Target, a WhiB family transcriptional regulator from Streptomyces: MSETRGIATAQMPNWRTLAACADVVDPDVMFPKPSDAAGTARAKAVCSHCPVRDLCLADALADEGGKTKDRRHGVLGGLTPAQRYGLYNRLRMRQKKQAAA

Starting nanobody: QVQLQESGGGLVQPGGSLRLSCAASGSLGITIAWGWYRQTPGNQRELVATITITGITTYADSLKGRFTISRENAENTVYLQMNSLKPEDTAIYYCKYETLGDSDDYEDYWGQGTQVTVSS

Backbone model:
């Protein structure tokens, strides 16, 4: 009933309940094997219009920190473990370049 | 597929303030970062400020805290608050949107630019 601000604001301790994947009957849908291209596409499709996708991705990156790709799991924020590892490295290299300038 | 709409430029007196906005629409990929750049005639575009999906900001050293970049997550919009404007801030300001598309390709999109003129 209280709709005073955006869904993913600071007043949203349960923002994960708004995620598109919260409606998925089988939670393993979000954990396809790396070799399962169709499963990966299905998981990404769940995320594609998720209202909290960017928040989910930012939260996953913060939680995972510097983990290698094999220590990341599931499709989160529309990205696979390998893609999140790649994004982590890109963001880290951006910071290094900007600090050196 | 991605369109950027810049606004907020114009003519202002030295010491004045302006707030630039840039909104992204269309087939948005996953947002990586936003940036503001500026360009004067005969020079390359130079960095003004950036903000990443994780909220990390950077600024060109020459700005000395006069400019602030921010983003509005719900509206896919980035802002640049420019205070204490000087004639040397006169330039075309460009919005940059950095994204990761469905094909795992990083893509950069640029706005058409908005003119900021600080009269001496």
């Amino acid at each position: 009933m209280s709709e005073t601000r955006g869904i993913a604001t600071a007043q949203m301790p349960n923002w994960r309940t708004l995620a598109a994947c919260a409606d998925v009957v089988d939670p393993d849908v979000m954990f396809p094997k790396p070799s399962d291209a169709a499963g990966t596409a299905r998981a990404k499709a769940v995320c594609s219009h998720c209202p909290v996708r960017d928040l989910c991705l930012a939260d996953a990156l913060a939680d995972e920190g510097g983990k290698t790709k094999d220590r990341r799991h599931g499709v989160l924020g529309g990205l696979t473990p390998a893609q999140r590892y790649g994004l982590y490295n890109r963001l880290r290299m951006r910071q290094k370049k900007q600090a050196a300038a | 597929q991605v369109q950027l709409q810049e606004s907020g430029g114009g003519l202002v007196q030295p010491g004045g303030s302006l707030r630039l906005s840039c909104a992204a629409s269309g087939s948005l990929g996953i947002t990586i970062a936003w940036g503001w750049y500026r360009q004067t005639p005969g020079n390359q575009r130079e960095l003004v400020a950036t903000i990443t999906i994780t909220g990390i900001t950077t600024y060109a050293d020459s700005l000395k805290g006069r400019f602030t970049i921010s983003r509005e997550n719900a509206e896919n919009t980035v802002y640049l608050q420019m205070n204490s404007l000087k004639p040397e801030d006169t330039a075309i300001y460009y919005c940059k949107y950095e994204t990761l598309g469905d094909s795992d390709d990083y893509e950069d999109y640029w706005g058409q630019g908005t003119q900021v003129t600080v009269s001496s």

The site is mostly helical, comprising target K44, parts of R53–L61 and Q83–Q98, and the G77–L79 loop. Every structure and binding effect here is computed, not measured. Numbering is sequential along each chain, and each mutant is compared with the baseline, the best binder so far.

## Mutant 1

Q: What is the expected effect of Y106R in CDR3?

A: Binding is likely comparable. The tyrosine rests against target R90, whereas arginine puts a positive charge near target R94. The pose shifts, perhaps accommodating it. Y106 stays.

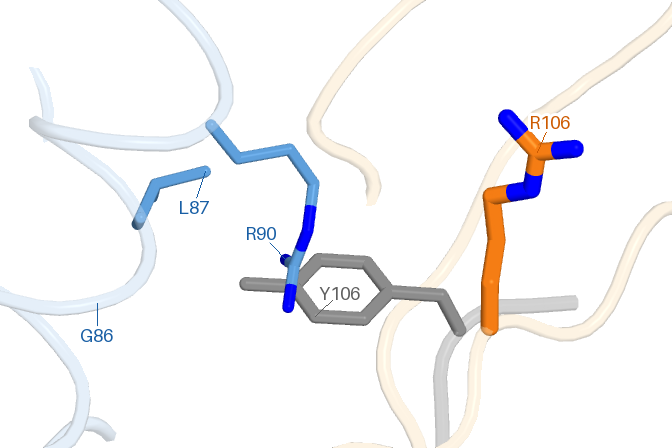
Y106R near target G86, L87 and R90, with the old side chain gray, the new orange and the target blue. In every panel, a dashed line is a polar contact in that particular model; only those that persist from model to model count as bonds in the text.

## Mutant 2

Q: Could G29N+T31I+A33L+L100A boost affinity?

A: No, it likely reduces it. In CDR1, L33 gains contact with target R94, but N29 and I31 lose faint contacts with target R53 and D54. In CDR3, A100 leaves target L79. The pose shifts, bringing binder K96 near the like-charged target R94. No single change can be blamed, and none is kept.

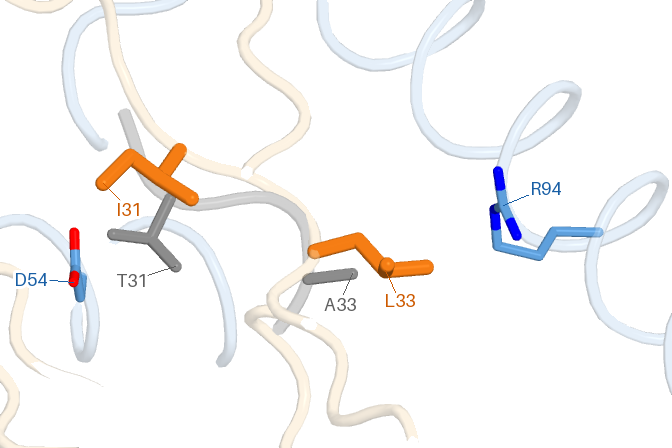
A33L and T31I with target D54 and R94.

## Mutant 3

Q: Does L100A alone cost anything?

A: Yes, predicted binding weakens. Alanine seems too short to reach target L79. The pose shifts and binder I32 loses target L87, although binder I53 now meets target L91 and binder D104 pairs with target R90. L100 stays.

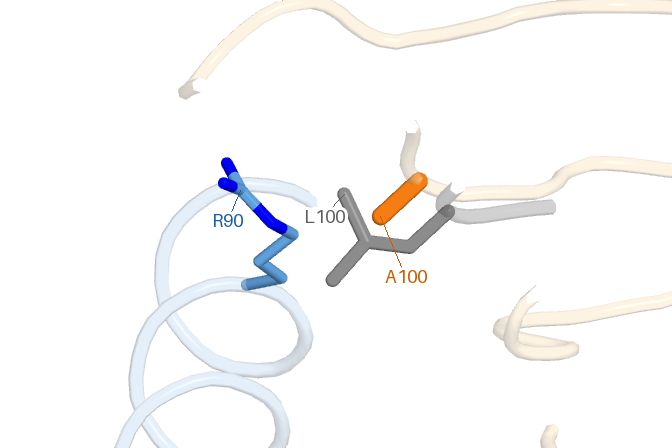
L100A near target R90, with the old binder laid onto the new pose.

## Mutant 4

Q: Is I32V in CDR1 favourable?

A: Yes, the prediction is favourable. Valine keeps the hydrophobic contact with target L87. Binder I53 loses target L57, and binder T58 its hydrogen bond to target Q98, so the contacts do not explain the gain. V32 joins the baseline.

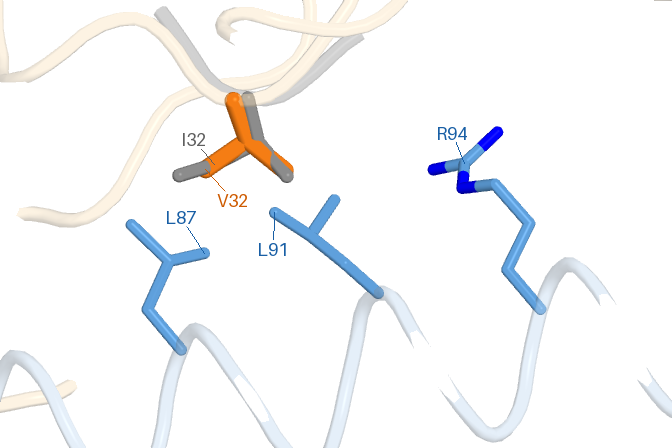
I32V with target L87, L91 and R94.

## Mutant 5

Q: Keep, cut or indifferent: I56L in CDR2?

A: Indifferent; predicted binding is flat. Both isomers lie against target Q95, and binder I53 regains target L57 without evident benefit. I56 stays.

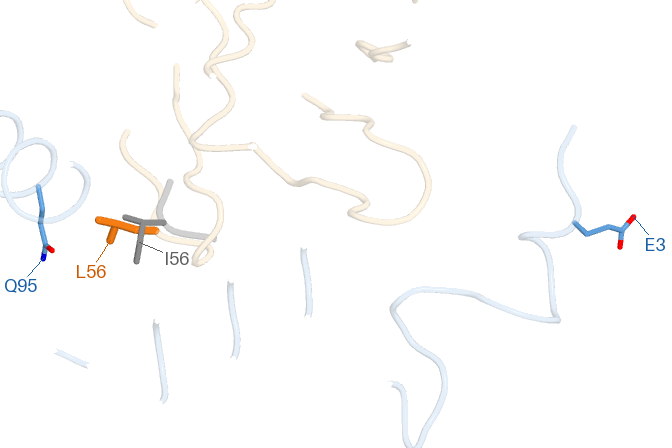
I56L with target E3 and Q95.

## Mutant 6

Q: How should I30S in CDR1 compare with the baseline?

A: Binding likely improves. Isoleucine lies against target R53 and L79; serine keeps L79 and hydrogen-bonds to the target G77 backbone. Binder L28 gains a backbone hydrogen bond to target R53, and binder I53 reaches target L57 and A58. A small polar side chain may seat the loop more closely. S30 is carried forward.

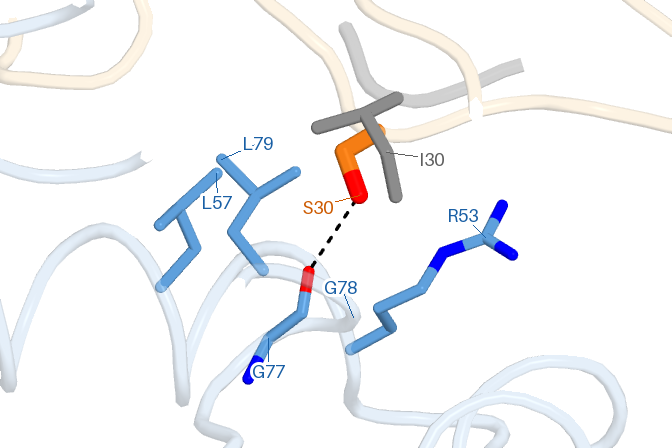
I30S with target R53, L57 and G77–L79.

## Mutant 7

Q: Could L28K in CDR1 strengthen binding?

A: No, it likely stays level. The backbone hydrogen bond to target R53 fades to a glancing contact, suggesting that this bond is dispensable. L28 stays.

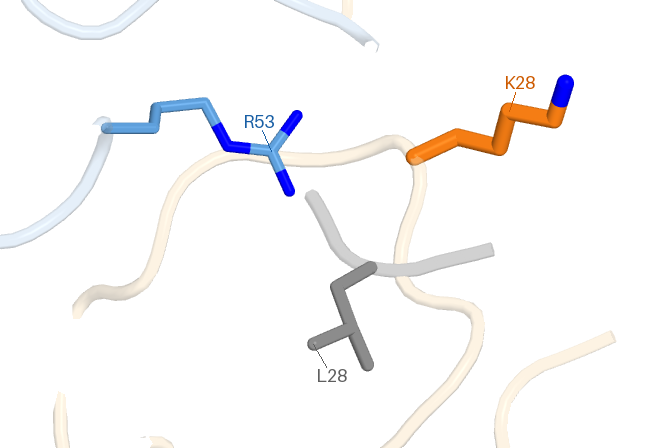
L28K beside target R53.

## Mutant 8

Q: Is there a price for I53L in CDR2?

A: Yes, modelled binding weakens. Leucine still meets target D54, L57 and A58, but binder G101 loses its backbone hydrogen bond to target Q83, and binder D102 its salt bridge to target K44. Moving the side-chain branch may alter how the binder sits. I53 stays.

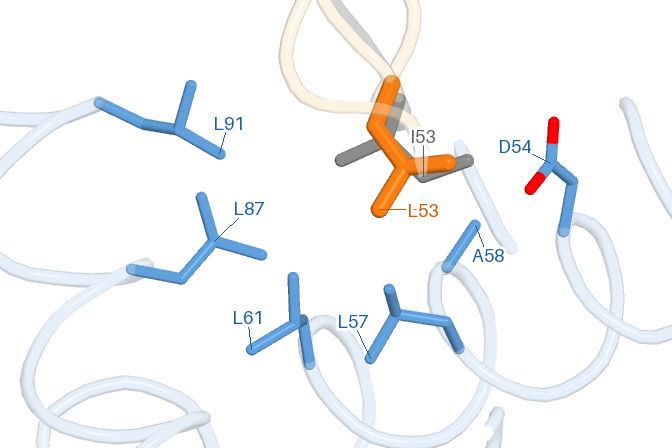
I53L with target D54, L57, A58 and L61.

## Mutant 9

Q: Would G55Q in CDR2 be a favourable change?

A: It is predicted to be neutral. Neither residue touches the target consistently, which probably explains the tolerance. G55 stays.

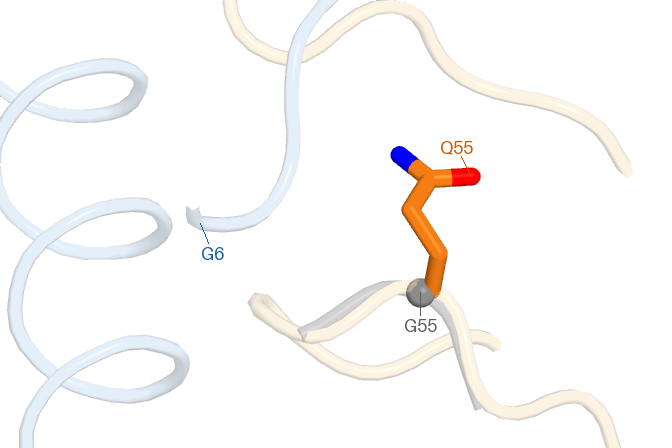
G55Q near target G6.

## Mutant 10

Q: What is the call on S30I+T31H+E98D+Y106D?

A: Cut; predicted binding is far worse, with no reliable pose. In the baseline, S30 and T31 hydrogen-bond to target G77 and D54, while CDR3's E98 pairs with target R94 and Y106 meets target R90. Isoleucine lacks the hydroxyl and aspartate has less reach than glutamate, but their effects cannot be separated from the rest.

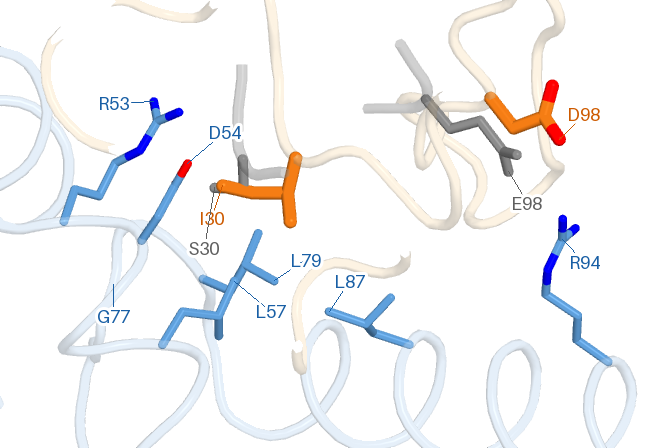
S30I and E98D with target R53, G77, L79 and R94.

## Mutant 11

Q: What is expected of L28D+I53L+G55V+G101L?

A: Binding is likely impaired. D28 and CDR3's L101 lose backbone hydrogen bonds to target R53 and Q83, and binder S30 loses its bond to target G77. L53 keeps the same neighbours, and V55 finds no lasting partner. I53L is unfavourable alone and may contribute. The baseline stands.

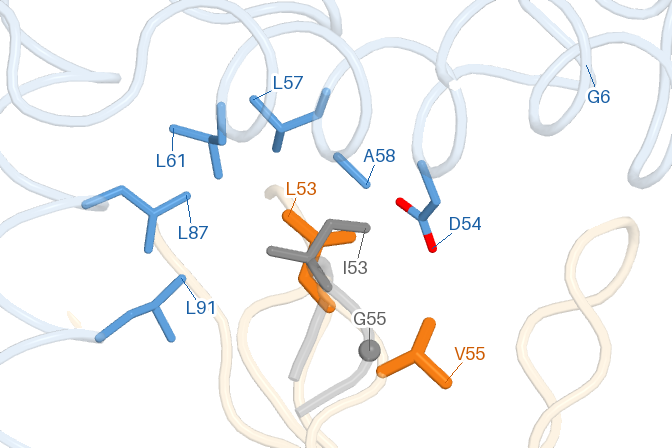
I53L and G55V with target G6, D54, L57 and A58.

## Mutant 12

Q: Could L28Q+S30T+E98K+Y106F raise affinity?

A: No, predicted binding falls sharply, and the placement becomes uncertain. E98K turns the salt-bridge partner of target R94 into a like charge, a plausible cause. However, the binder residues meeting target R53, G77 and R90 change too. Nothing is kept.

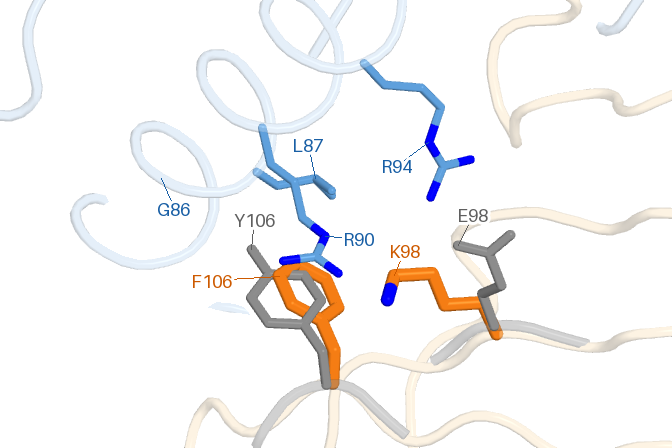
Y106F and E98K near target R90 and R94, with the mutant laid onto the baseline's pose.

## Mutant 13

Q: Does G29E+G55E+Y59I+D104T cost any binding?

A: Yes, a great deal in the prediction, which yields no dependable pose. In the baseline, the G29 backbone hydrogen-bonds to target R53 and CDR3's D104 to target Q83, while CDR2's G55 and Y59 have no regular partner. Replacing glycines may strain the loops, though position 55 tolerates glutamine. The cause is unresolved, and the baseline stands.

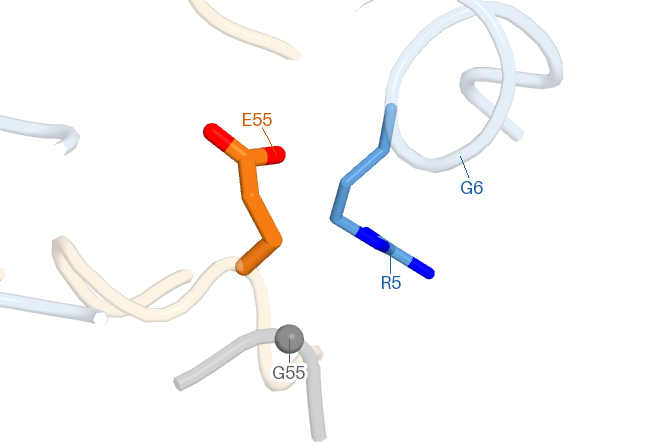
G55E near target R5 and G6.

## Mutant 14

Q: Is S30R+A33L+T52S+D102Y favourable?

A: No, it is predicted to be strongly unfavourable, with no trustworthy pose. Arginine brings bulk and positive charge near target R53, and tyrosine cannot replace D102's salt bridge to target K44. A33L enlarges a residue grazing target R94, and T52S trims CDR2's contact residue for target L91. Any of these could contribute; none is kept.

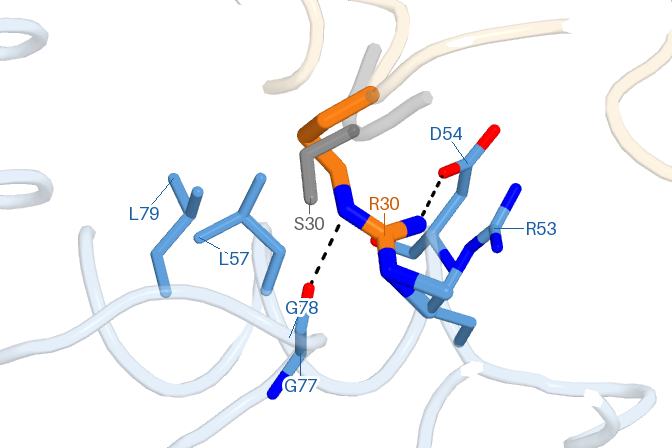
S30R with target R53, D54 and G77–L79.

## Mutant 15

Q: Keep, cut or indifferent: I53V?

A: Indifferent; computed binding holds. Valine loses target A58 but retains D54 and L57. It shares isoleucine's β-branch, which leucine lacks, so shape may matter more than size here. I53 stays.

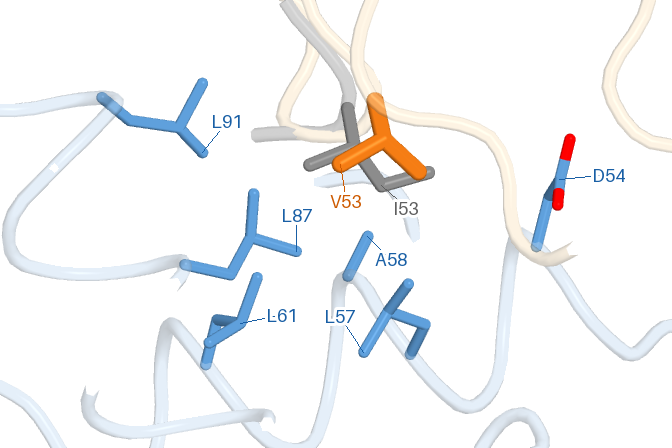
I53V with target D54, L57 and A58.

## Mutant 16

Q: How should L28K+I53V+L100I+D104G compare with the baseline?

A: Binding likely improves. K28 and V53 behave as they do singly, I100 keeps target L79, and G104 gives up the hydrogen bond to target Q83. Binder T31 gains a backbone hydrogen bond to target D54. Binder G101 loses its bond to target Q83, and binder D102 trades its salt bridge with target K44 for packing. L28K and I53V are neutral alone, which points to the CDR3 changes or the combination. All are carried forward.

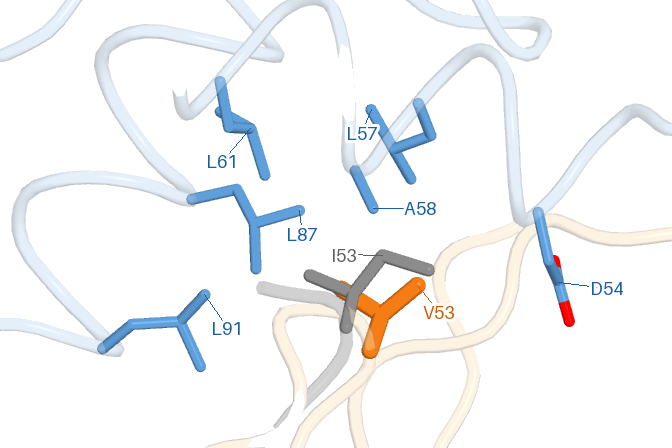
I53V with target D54, L57, A58 and L61.

## Mutant 17

Q: Could S103F in CDR3 boost affinity?

A: No, it likely stays level. Serine and phenylalanine both just brush target K44 and Q83, so the ring appears to add little. S103 stays.

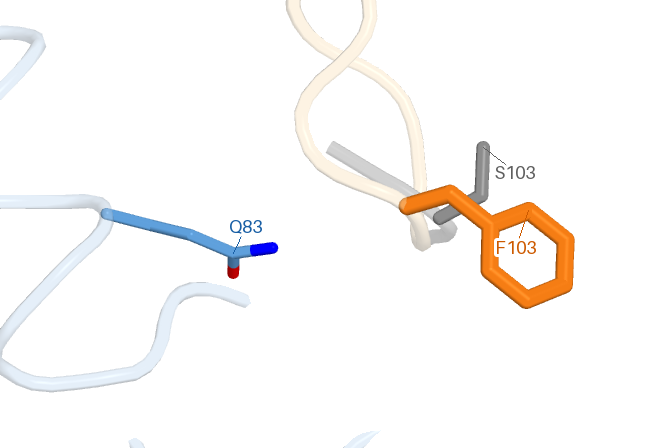
S103F near target Q83.

## What the target wants

The best design is mutant 16, which carries L28K+I30S+I32V+I53V+L100I+D104G. It has a confidently modelled interface and is predicted to bind far better than the start.

Final sequence: QVQLQESGGGLVQPGGSLRLSCAASGSKGSTVAWGWYRQTPGNQRELVATITVTGITTYADSLKGRFTISRENAENTVYLQMNSLKPEDTAIYYCKYETIGDSGDYEDYWGQGTQVTVSS

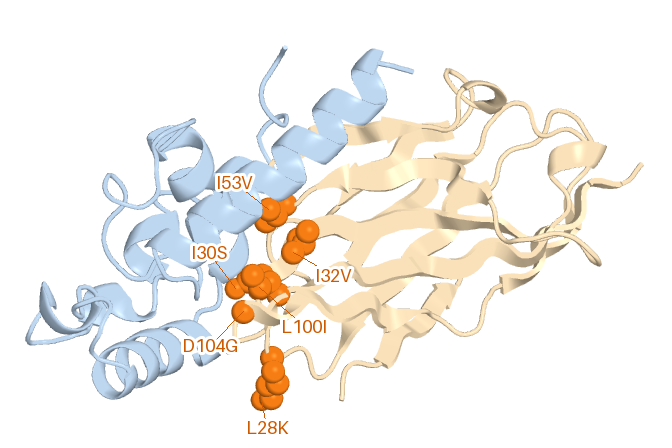
The final complex, with the target pale blue, the binder pale orange and changed side chains as orange spheres.

The predictions favour serine at binder position 30, hydrogen-bonding to target R53 and the G77 backbone. They also favour aliphatic side chains of the right shape: valine at 32 against target L87, isoleucine or valine at 53 against target D54 and L57, and leucine or isoleucine at 100 against target L79.

Other binder residues complete the modelled interface, though none of these is tested alone. E98, D102 and framework R71 form salt bridges with target R94, R53 and D54, respectively. T31 hydrogen-bonds to target D54, and T52, T54 and T58 rest against target L91, L61 and Q98.

Binder positions 28, 55, 56, 103 and 106 each tolerate the single change tried. The predictions argue against alanine at 100 and leucine at 53. Less certainly, they warn against disturbing S30 together with E98 or D102, since each such mutant loses a reliable pose.